Mutating a minibinder against a methyltransferase domain-containing protein

The target is a methyltransferase domain-containing protein.

Target sequence: MRRPLRRAGHGRHTRPAAQRHLRGNGARPMTDVTTAADRAAAYWNSPGTVTEFRSLDVQPYLTDLLARTAVDGPALDVGCGGGRNTLALLERGFDVLAVDLHAGMVEATRARTAAYPSGRISVRQGPAHEIPAQDGTFALAVCQGVLHNAVDRAQWAATVTELARVLRPGGLLALNTFTCETLDPMLRAGTEDGQYLLPDNVPMVLLPVDEVLAAFTAAGLAARGETHTYVRDLDVGPRAVLRCVLRREGD

Starting binder sequence: MTELEKKMAYAEFLYNTADETSDMKILKDILKILQRMAEETDNKKLKKKLNRAIAYVQTHMFILQI

Predicted starting complex, target first:
């Protein structure tokens, strides 16, 4: 059941550079994009999306967590986007590895963190299910807004396994993900249970809160403190959200 | 340029504009224009292009509001 995963292999339609010639200002052309990963990458690398994420600030729930957490050691920011959480971790005193699948987000994060010396920050391009670090490296990982962007359940599960692998025993995961308790009406059912499609056939994996927590428990991470579930009523539609802190159990 | 070609180019322009912005007010306006154009045309090629642009803008708006 394995298809090779591609990090930045945007599967351009086989047409020659003509599609690139049709773009007026760096936007991706309206040509066919053949894989789910390529369709998602078009949105996350769009100039509008990168510009927005570059300007976002850390959310108070993370800064509050950092203020009350006495964890020493390196930190991981999975799906760093434009660097809002990367910067918060650096300001808190962590040495940080930041990872994002999308080159535009990596570049934005590098620019945003350029004042820090290279010994404090490394920004790498790569998928969340292949984190470039050894087992047990991180004292703290932030995985905000990543899991639900998996293209299918297999990739979703691989990301959970990878997060557990790179955390040290006693290490913390600050997790935030969309779940299926309330679904935006624009979503359509995908090809497998828990998979959904946005209007342009970009996949999401939205699972019940209990299933998400059970998957982490099976990987050796248990909830620490209260699990928060809520619905955000956004202009474009609702989002059911799970927010929690998980702790890797000791070996 | 024929009227069809002008409308096709305008749809492409709206798509590119949407791709480059995070302003929800602008995106909502673009979406309304695209939807009205799709409702008004009987041309299958133009309607297909407009429906693709609509799907793009809706997906883009979803991803921007996290």
């Amino acid at each position: 059941m394995r298809r090779p995963l591609r990090r930045a292999g945007h599967g351009r339609h086989t047409r020659p550079a003509a599609q690139r010639h049709l773009r007026g200002n760096g936007a991706r052309p309206m040509t066919d994009v053949t894989t789910a990963a390529d369709r998602a990458a078009a949105y996350w690398n769009s100039p509008g999306t990168v510009t927005e994420f570059r300007s976002l600030d850390v959310q108070p729930y993370l800064t509050d967590l950092l203020a009350r957490t006495a964890v020493d050691g390196p930190a991981l920011d999975v799906g760093c986007g434009g660097g809002r959480n990367t910067l918060a971790l650096l300001e808190r005193g962590f040495d940080v590895l930041a990872v994002d699948l999308h080159a535009g987000m990596v570049e934005a994060t590098r620019a945003r963190t350029a004042a820090y010396p290279s010994g404090r920050i490394s920004v790498r391009q790569g998928p969340a299910h292949e984190i470039p670090a050894q087992d047990g490296t991180f004292a703290l990982a932030v995985c905000q807004g990543v899991l639900h962007n998996a293209v299918d359940r297999a990739q979703w599960a691989a990301t959970v396994t990878e997060l557990a692998r790179v955390l040290r025993p006693g290490g913390l995961l600050a997790l935030n993900t969309f779940t299926c308790e309330t679904l935006d009406p624009m979503l359509r059912a995908g090809t497998e249970d828990g998979q959904y499609l946005l209007p342009d056939n970009v996949p999401m994996v939205l699972l019940p809160v209990d299933e998400v927590l059970a998957a982490f428990t099976a990987a050796g991470l248990a909830a620490r403190g209260e699990t928060h579930t809520y619905v955000r009523d956004l202009d474009v539609g609702p989002r059911a959200v799970l927010r929690c802190v998980l702790r890797r159990e000791g070996d | 340029m024929t009227e069809l070609e002008k409308k096709m180019a305008y749809a492409e322009f709206l798509y590119n504009t949407a791709d480059e912005t995070s302003d929800m007010k602008i995106l909502k306006d673009i979406l309304k224009i695209l939807q009205r154009m799709a409702e008004e045309t009987d041309n299958k090629k133009l309607k297909k292009k407009l429906n693709r642009a609509i799907a793009y803008v809706q997906t883009h708006m979803f991803i921007l509001q996290i």

Every structure and binding outcome here is a computed prediction, and nothing has been measured.

The starting binder is our template, and the first design gives it N16V and T59N. N16, in helix 1, only grazes target N25, A27 and R28. T59, in helix 3, sits against target Y43, L198, D200 and V202 and hydrogen-bonds to the D200 backbone. The design underperforms badly in silico and is dropped. It cannot be placed on the target with confidence, so there are no new contacts to inspect. I suspect that asparagine, more polar and lacking threonine's methyl group, fits poorly in that largely hydrophobic site, but N16V could contribute too.

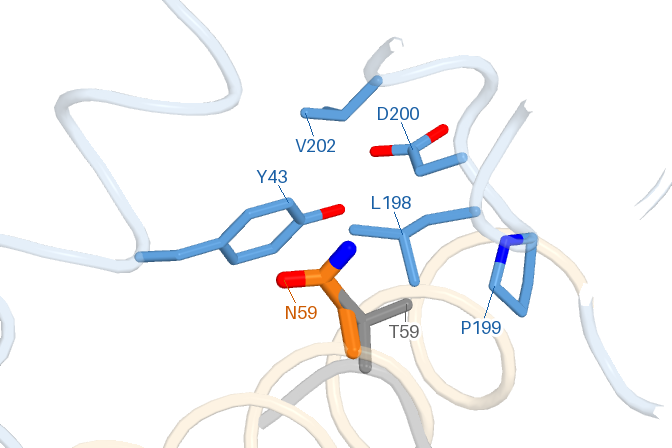
Close-up of T59N with target Y43, L198, D200 and V202, showing the old side chain in gray, the new one in orange and target residues in blue. Only one of the repeated predictions is pictured each time, with dashes for its possible hydrogen bonds; a bond that most other predictions lack is treated as absent in the text.

Y56R replaces a helix 3 tyrosine that rests against target Y43. This design is superior by the score and becomes the template. Arginine keeps the Y43 contact, while the pose shifts and binder E12 and Y15 let go of target M30, with Y15 also losing its hydrogen bond to the target R28 backbone. A flexible, positive side chain may suit a spot near both an aromatic ring and the target's acidic D200, though no new salt bridge appears to support that.

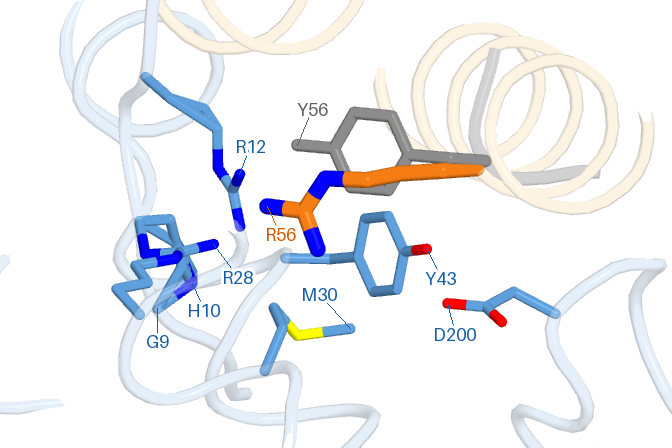
Close-up of Y56R with target residues including Y43 and D200.

Next come A9M in helix 1 and K47P in helix 3, at binder positions with no consistent target contact. The pair is inferior by the score, and we discard it. Neither new residue engages the target, but the binder moves: its I63 loses target L198, and its R52 meets target D200 while nearing the like-charged R39. Proline lacks the backbone NH that a helix normally uses and may disturb helix 3, although the mutations are not tested separately.

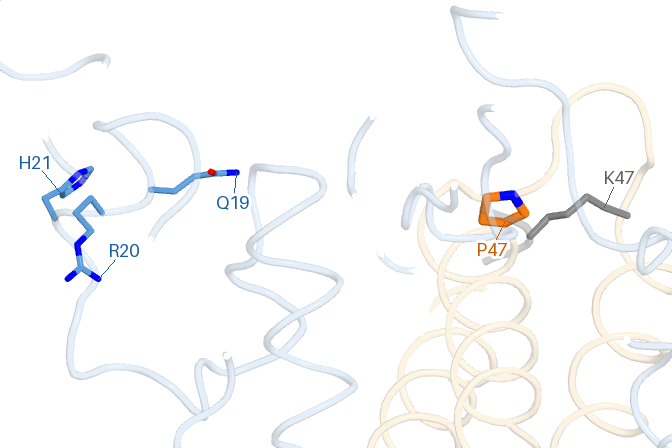
Close-up of K47P with target Q19, R20 and H21.

L50E and F62W both fall in helix 3. L50 stays clear of the target, whereas F62 nestles among target D184, M186, L198, M204 and R239, with a backbone hydrogen bond to R239. The result is level with the template, which we keep. E50 makes no contact. W62 retains L198, M204 and R239, trades M186 for F178 and hydrogen-bonds to D184, and binder I66 picks up target L56. The pocket apparently accepts a larger aromatic ring, with no net gain in this pairing.

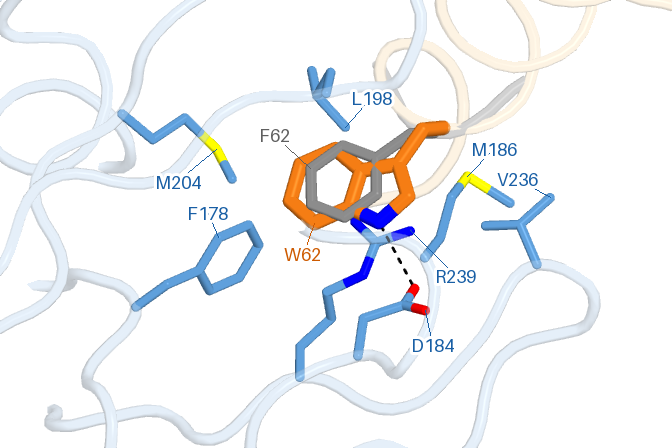
Close-up of F62W with target F178, D184, M186, L198, M204 and R239.

M8E puts an acid in helix 1, where the methionine has no regular partner on the target. In silico it makes little difference, and the template stands. The pose shifts, but the glutamate finds no partner either, which probably explains the tolerance.

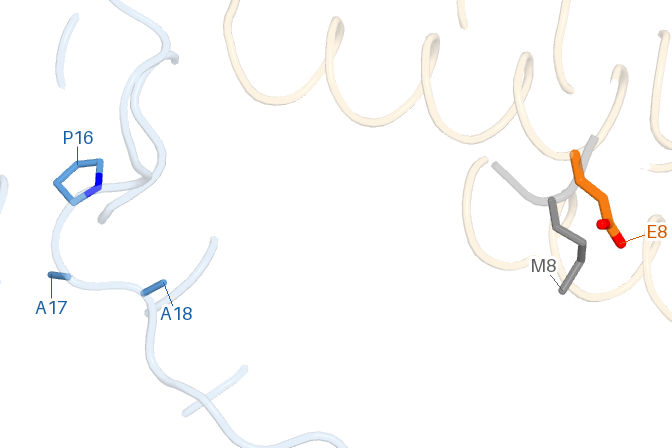
Close-up of M8E with target P16, A17 and A18.

K48R alters a helix 3 lysine that just brushes target L22. By the score this is a tie, so lysine stays. The arginine holds no lasting contact, and binder I63 slips off target L198. The swap conserves charge at the fringe of the interface, and the I63–L198 contact seems dispensable on its own.

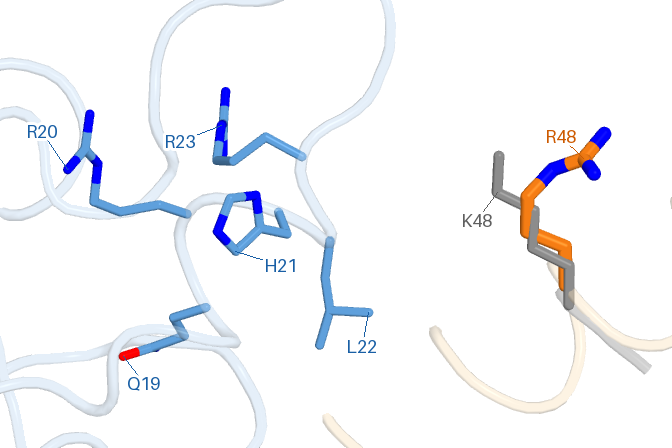
Close-up of K48R with target H21, L22 and R23.

With Q58W, the residue in question is a helix 3 glutamine lying against target P199. The design underperforms in silico and is set aside. Tryptophan reaches target M186 and V236 as well as P199, but binder F62 now leans on V236 and loses its backbone hydrogen bond to target R239. The bulky ring probably crowds F62 out of its preferred seat, so added contact comes at a neighbor's expense.

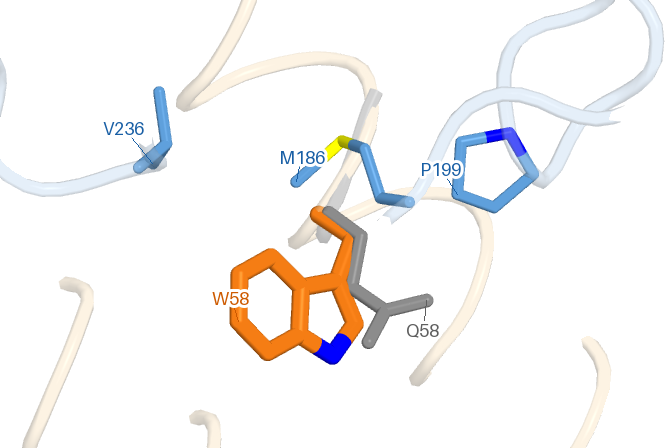
Close-up of Q58W with target M186, P199 and V236.

F13Y and T17I change helix 1 residues that do not reliably touch the target. The design is comparable to the template by the score, and neither mutation is kept. Y13 and I17 remain out of contact despite a shift in pose, so the added hydroxyl and hydrophobic surface presumably have nothing on the target to work with.

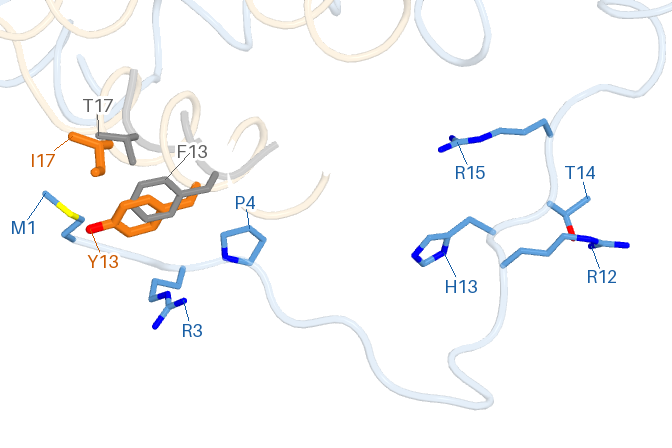
Close-up of F13Y and T17I with target R12, H13, T14 and R15.

Another design combines A11L, at a helix 1 alanine that makes no stable contact, with R56Y, which reverts the arginine beside target Y43. It proves inferior by the score and is not adopted. Binder L11 and Y15 both reach target M30, Y56 touches Y43, and binder I63 loses target L198. Given the earlier comparison at position 56, the tyrosine is the likelier cause, and the M30 contacts do not rescue the design.

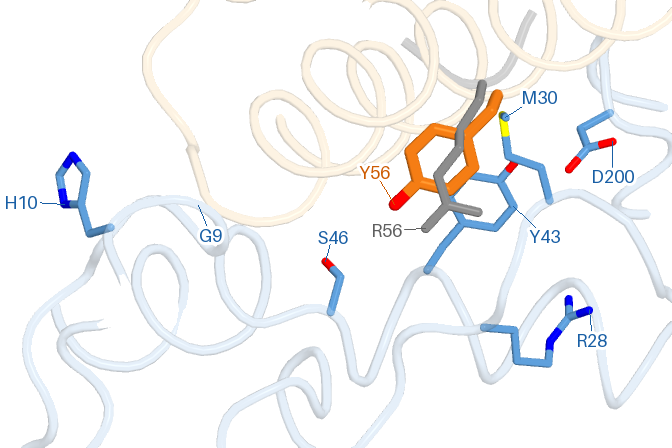
Close-up of R56Y with target residues including Y43, S46 and D200.

Y10I removes an aromatic ring from helix 1, at a position without a persistent target contact. Performance in silico is essentially unchanged, and we stay with tyrosine. The pose moves, but isoleucine is equally unengaged, suggesting that the interface does not need the ring.

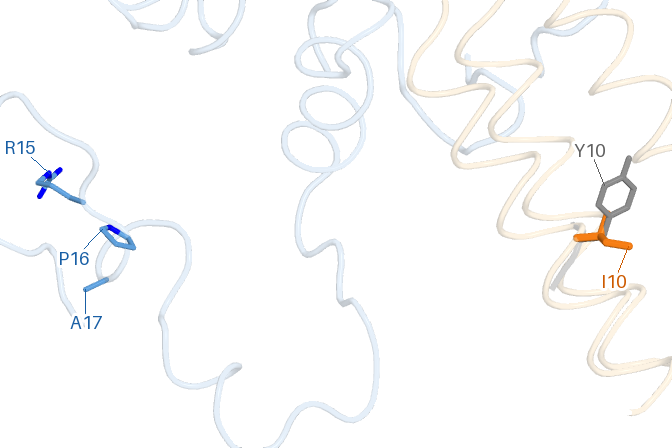
Close-up of Y10I with target R15, P16 and A17.

A11I returns to the noncontacting alanine in helix 1, this time alone. The score barely separates it from the template, which remains in place. Isoleucine does not settle against the target, and binder E20 loses its contact with target P47. Extra bulk seems tolerable here, which adds to the suspicion that R56Y was the problem when paired with A11L.

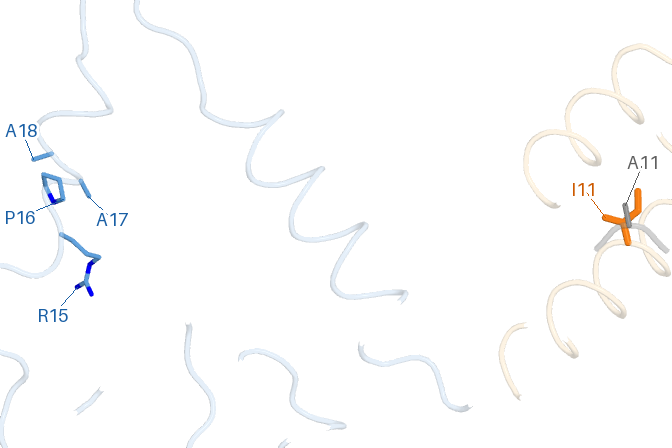
Close-up of A11I with target R15, P16, A17 and A18.

K7G takes a helix 1 lysine that is free of the target, and F62I takes the phenylalanine held among target D184, M186, L198, M204 and R239. Together they underperform in silico, and both are left behind. G7 makes no contact. I62 keeps M186 and L198 and gains P199 and V236, but loses D184, M204 and R239, including the backbone hydrogen bond. Binder I66 also loses its backbone bond to target R232. A shorter, branched side chain probably cannot fill the pocket as phenylalanine or tryptophan does, though glycine may also weaken helix 1.

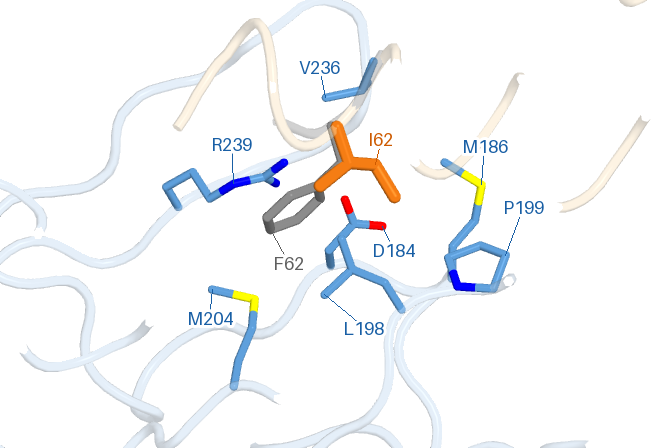
Close-up of F62I with target D184, M186, L198, P199, M204, V236 and R239.

Y15W and D19K both lie in helix 1. In the current template Y15 has no dependable contact, while D19 forms a backbone-to-backbone hydrogen bond with target G48. This design outperforms the template in silico and replaces it, carrying both mutations forward. W15 now lies against target Y43, and K19 preserves the G48 bond, which needs no particular side chain. The larger ring plausibly helps cover Y43 alongside helix 3, but the charge reversal arrives with it and neither can claim the credit alone.

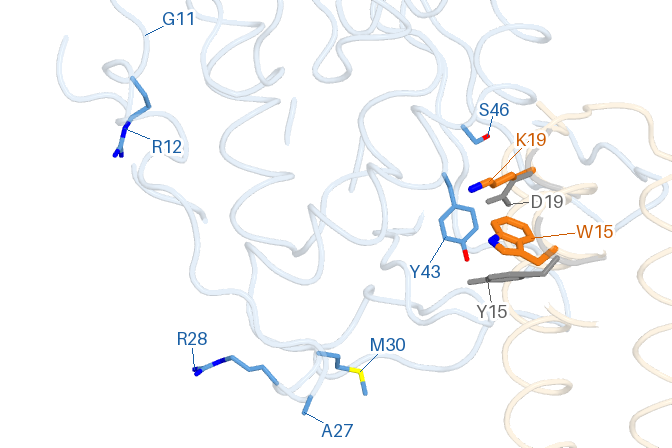
Close-up of Y15W and D19K with target residues including R28, M30, Y43 and S46.

E20R and Q65R introduce arginines at separate sites. E20, in helix 1, touches target P47, while Q65, in the binder's C-terminal tail, contacts target L234 and V236 and hydrogen-bonds to the V236 backbone. The outcome is a draw by the score, leaving the template as it is. R20 only skims target P47 and G48. R65 keeps the nonpolar contacts and exchanges the hydrogen bond for a salt bridge with target D235, so gains and losses may simply cancel.

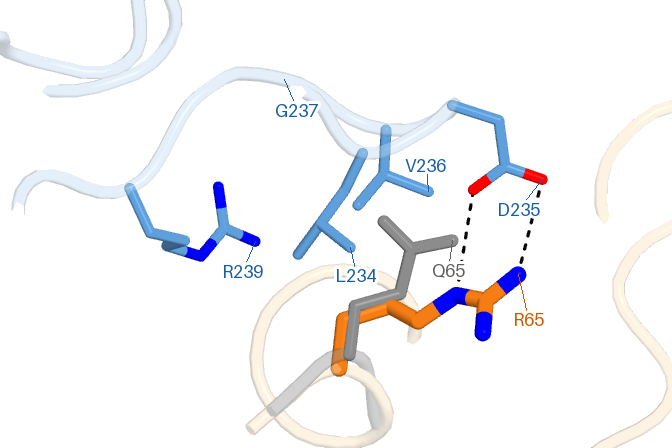
Close-up of Q65R with target L234, D235 and V236.

A55K lengthens a helix 3 residue that sits against target P199 and D200. It neither outperforms nor underperforms appreciably in silico, and alanine is retained. Lysine touches only P199, and the template's salt bridge from binder R52 to target D200 disappears. Placing a positive charge near an acid does not guarantee a pairing, and that bridge does not look essential.

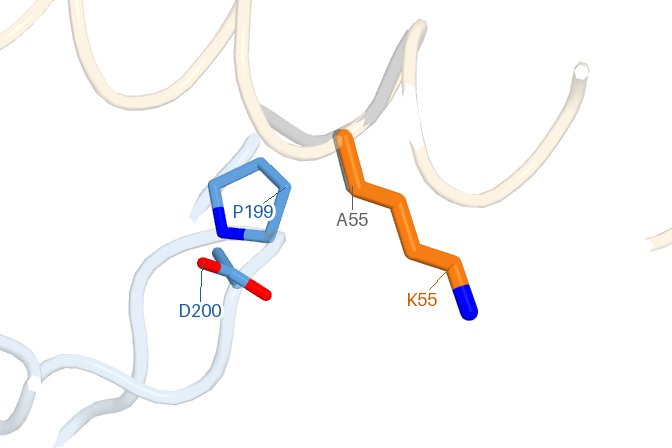
Close-up of A55K with target P199 and D200.

R56Y is now tried alone, in a template where the arginine lightly touches target Y43 and D200. By the score the reversion is inferior, so arginine stays. Tyrosine lies against Y43, but binder W15 loses its own Y43 contact, and binder K28 and R52 lose their packing with target D235 and salt bridge with target D200, respectively. Tyrosine may compete with W15 for Y43. That can be only part of the story, since arginine was favored before W15 was present.

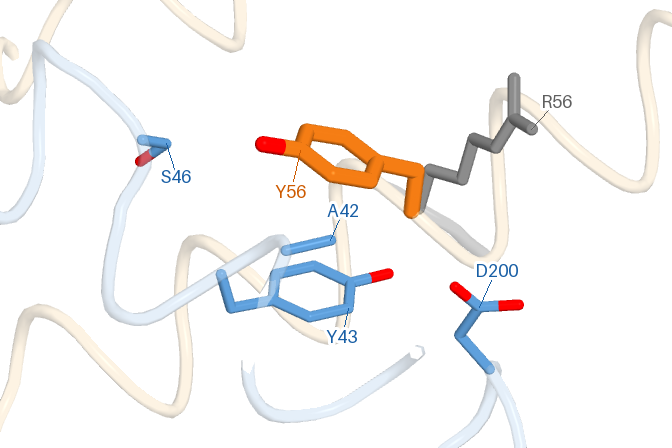
Close-up of R56Y with target A42, Y43, S46 and D200.

W15I and I63H change the helix 1 tryptophan on target Y43 and the helix 3 isoleucine against target Y43, W44 and L198. The design is far inferior by the score and is rejected. I15 does not hold on to the target. H63 keeps Y43 and W44, even hydrogen-bonding to W44, but loses L198, while binder F62 gains target F178. Uncovering Y43 and putting a polar ring in a hydrophobic site could both be costly, and this pair cannot tell us which matters more.

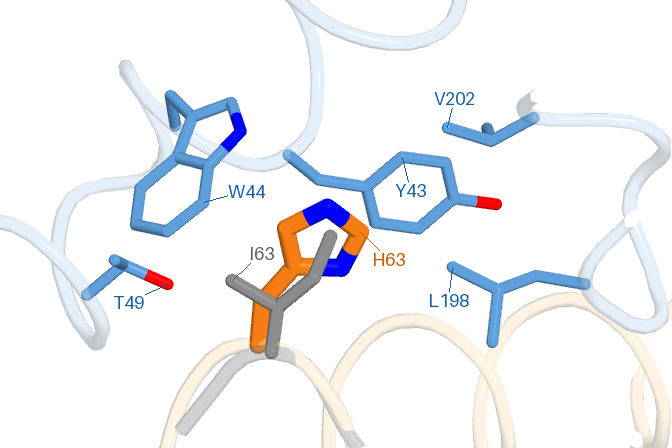
Close-up of I63H with target Y43, W44, T49, L198 and V202.

E20G strips the side chain from the helix 1 glutamate that contacts target P47. In silico the design roughly matches the template and is not taken forward. Glycine makes only glancing contact with target P47 and G48, so the glutamate's packing probably contributes little.

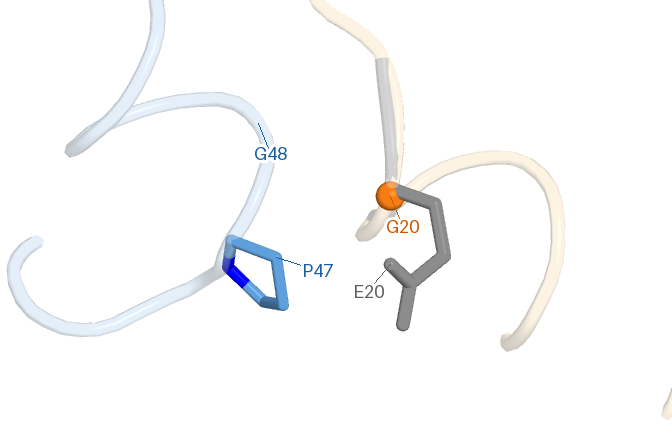
Close-up of E20G with target P47 and G48.

The best design overall carries Y15W, D19K and Y56R. It is far superior to the starting binder by the score, and its interface is predicted with confidence.

Final binder sequence: MTELEKKMAYAEFLWNTAKETSDMKILKDILKILQRMAEETDNKKLKKKLNRAIARVQTHMFILQI

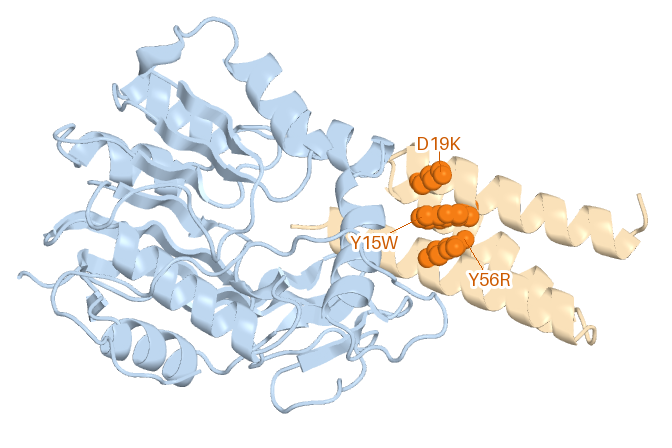
The whole final complex, with the target in pale blue, the binder in pale orange and the side chains that differ from the start as orange spheres.

The predictions favor an interface carried by the end of helix 3 and its tail. Binder position 62 suits an aromatic side chain, phenylalanine or tryptophan, against target L198, M204 and R239. Threonine at 59 and isoleucine at 63 fit the hydrophobic patch around target Y43 and L198. Arginine is preferred to tyrosine at 56, the best-isolated gain, and tryptophan at 15 with lysine at 19 is favored as a pair. Binder M61, L64 and I66 add nonpolar contacts, while binder S22 and K28 pair with target E52 and D235, although none of these was varied.

The models argue against tryptophan at 58 and, less directly because they came in pairs, against polar replacements at 59 or 63, isoleucine at 15 or 62, and proline or glycine at helical positions 47 and 7. Mutations at binder positions 8, 10, 13, 17, 20, 48, 55 and 65 offer little predicted benefit. Above all, the predictions favor keeping the aromatic pocket filled and target Y43 covered, with the neighboring backbone hydrogen bonds intact.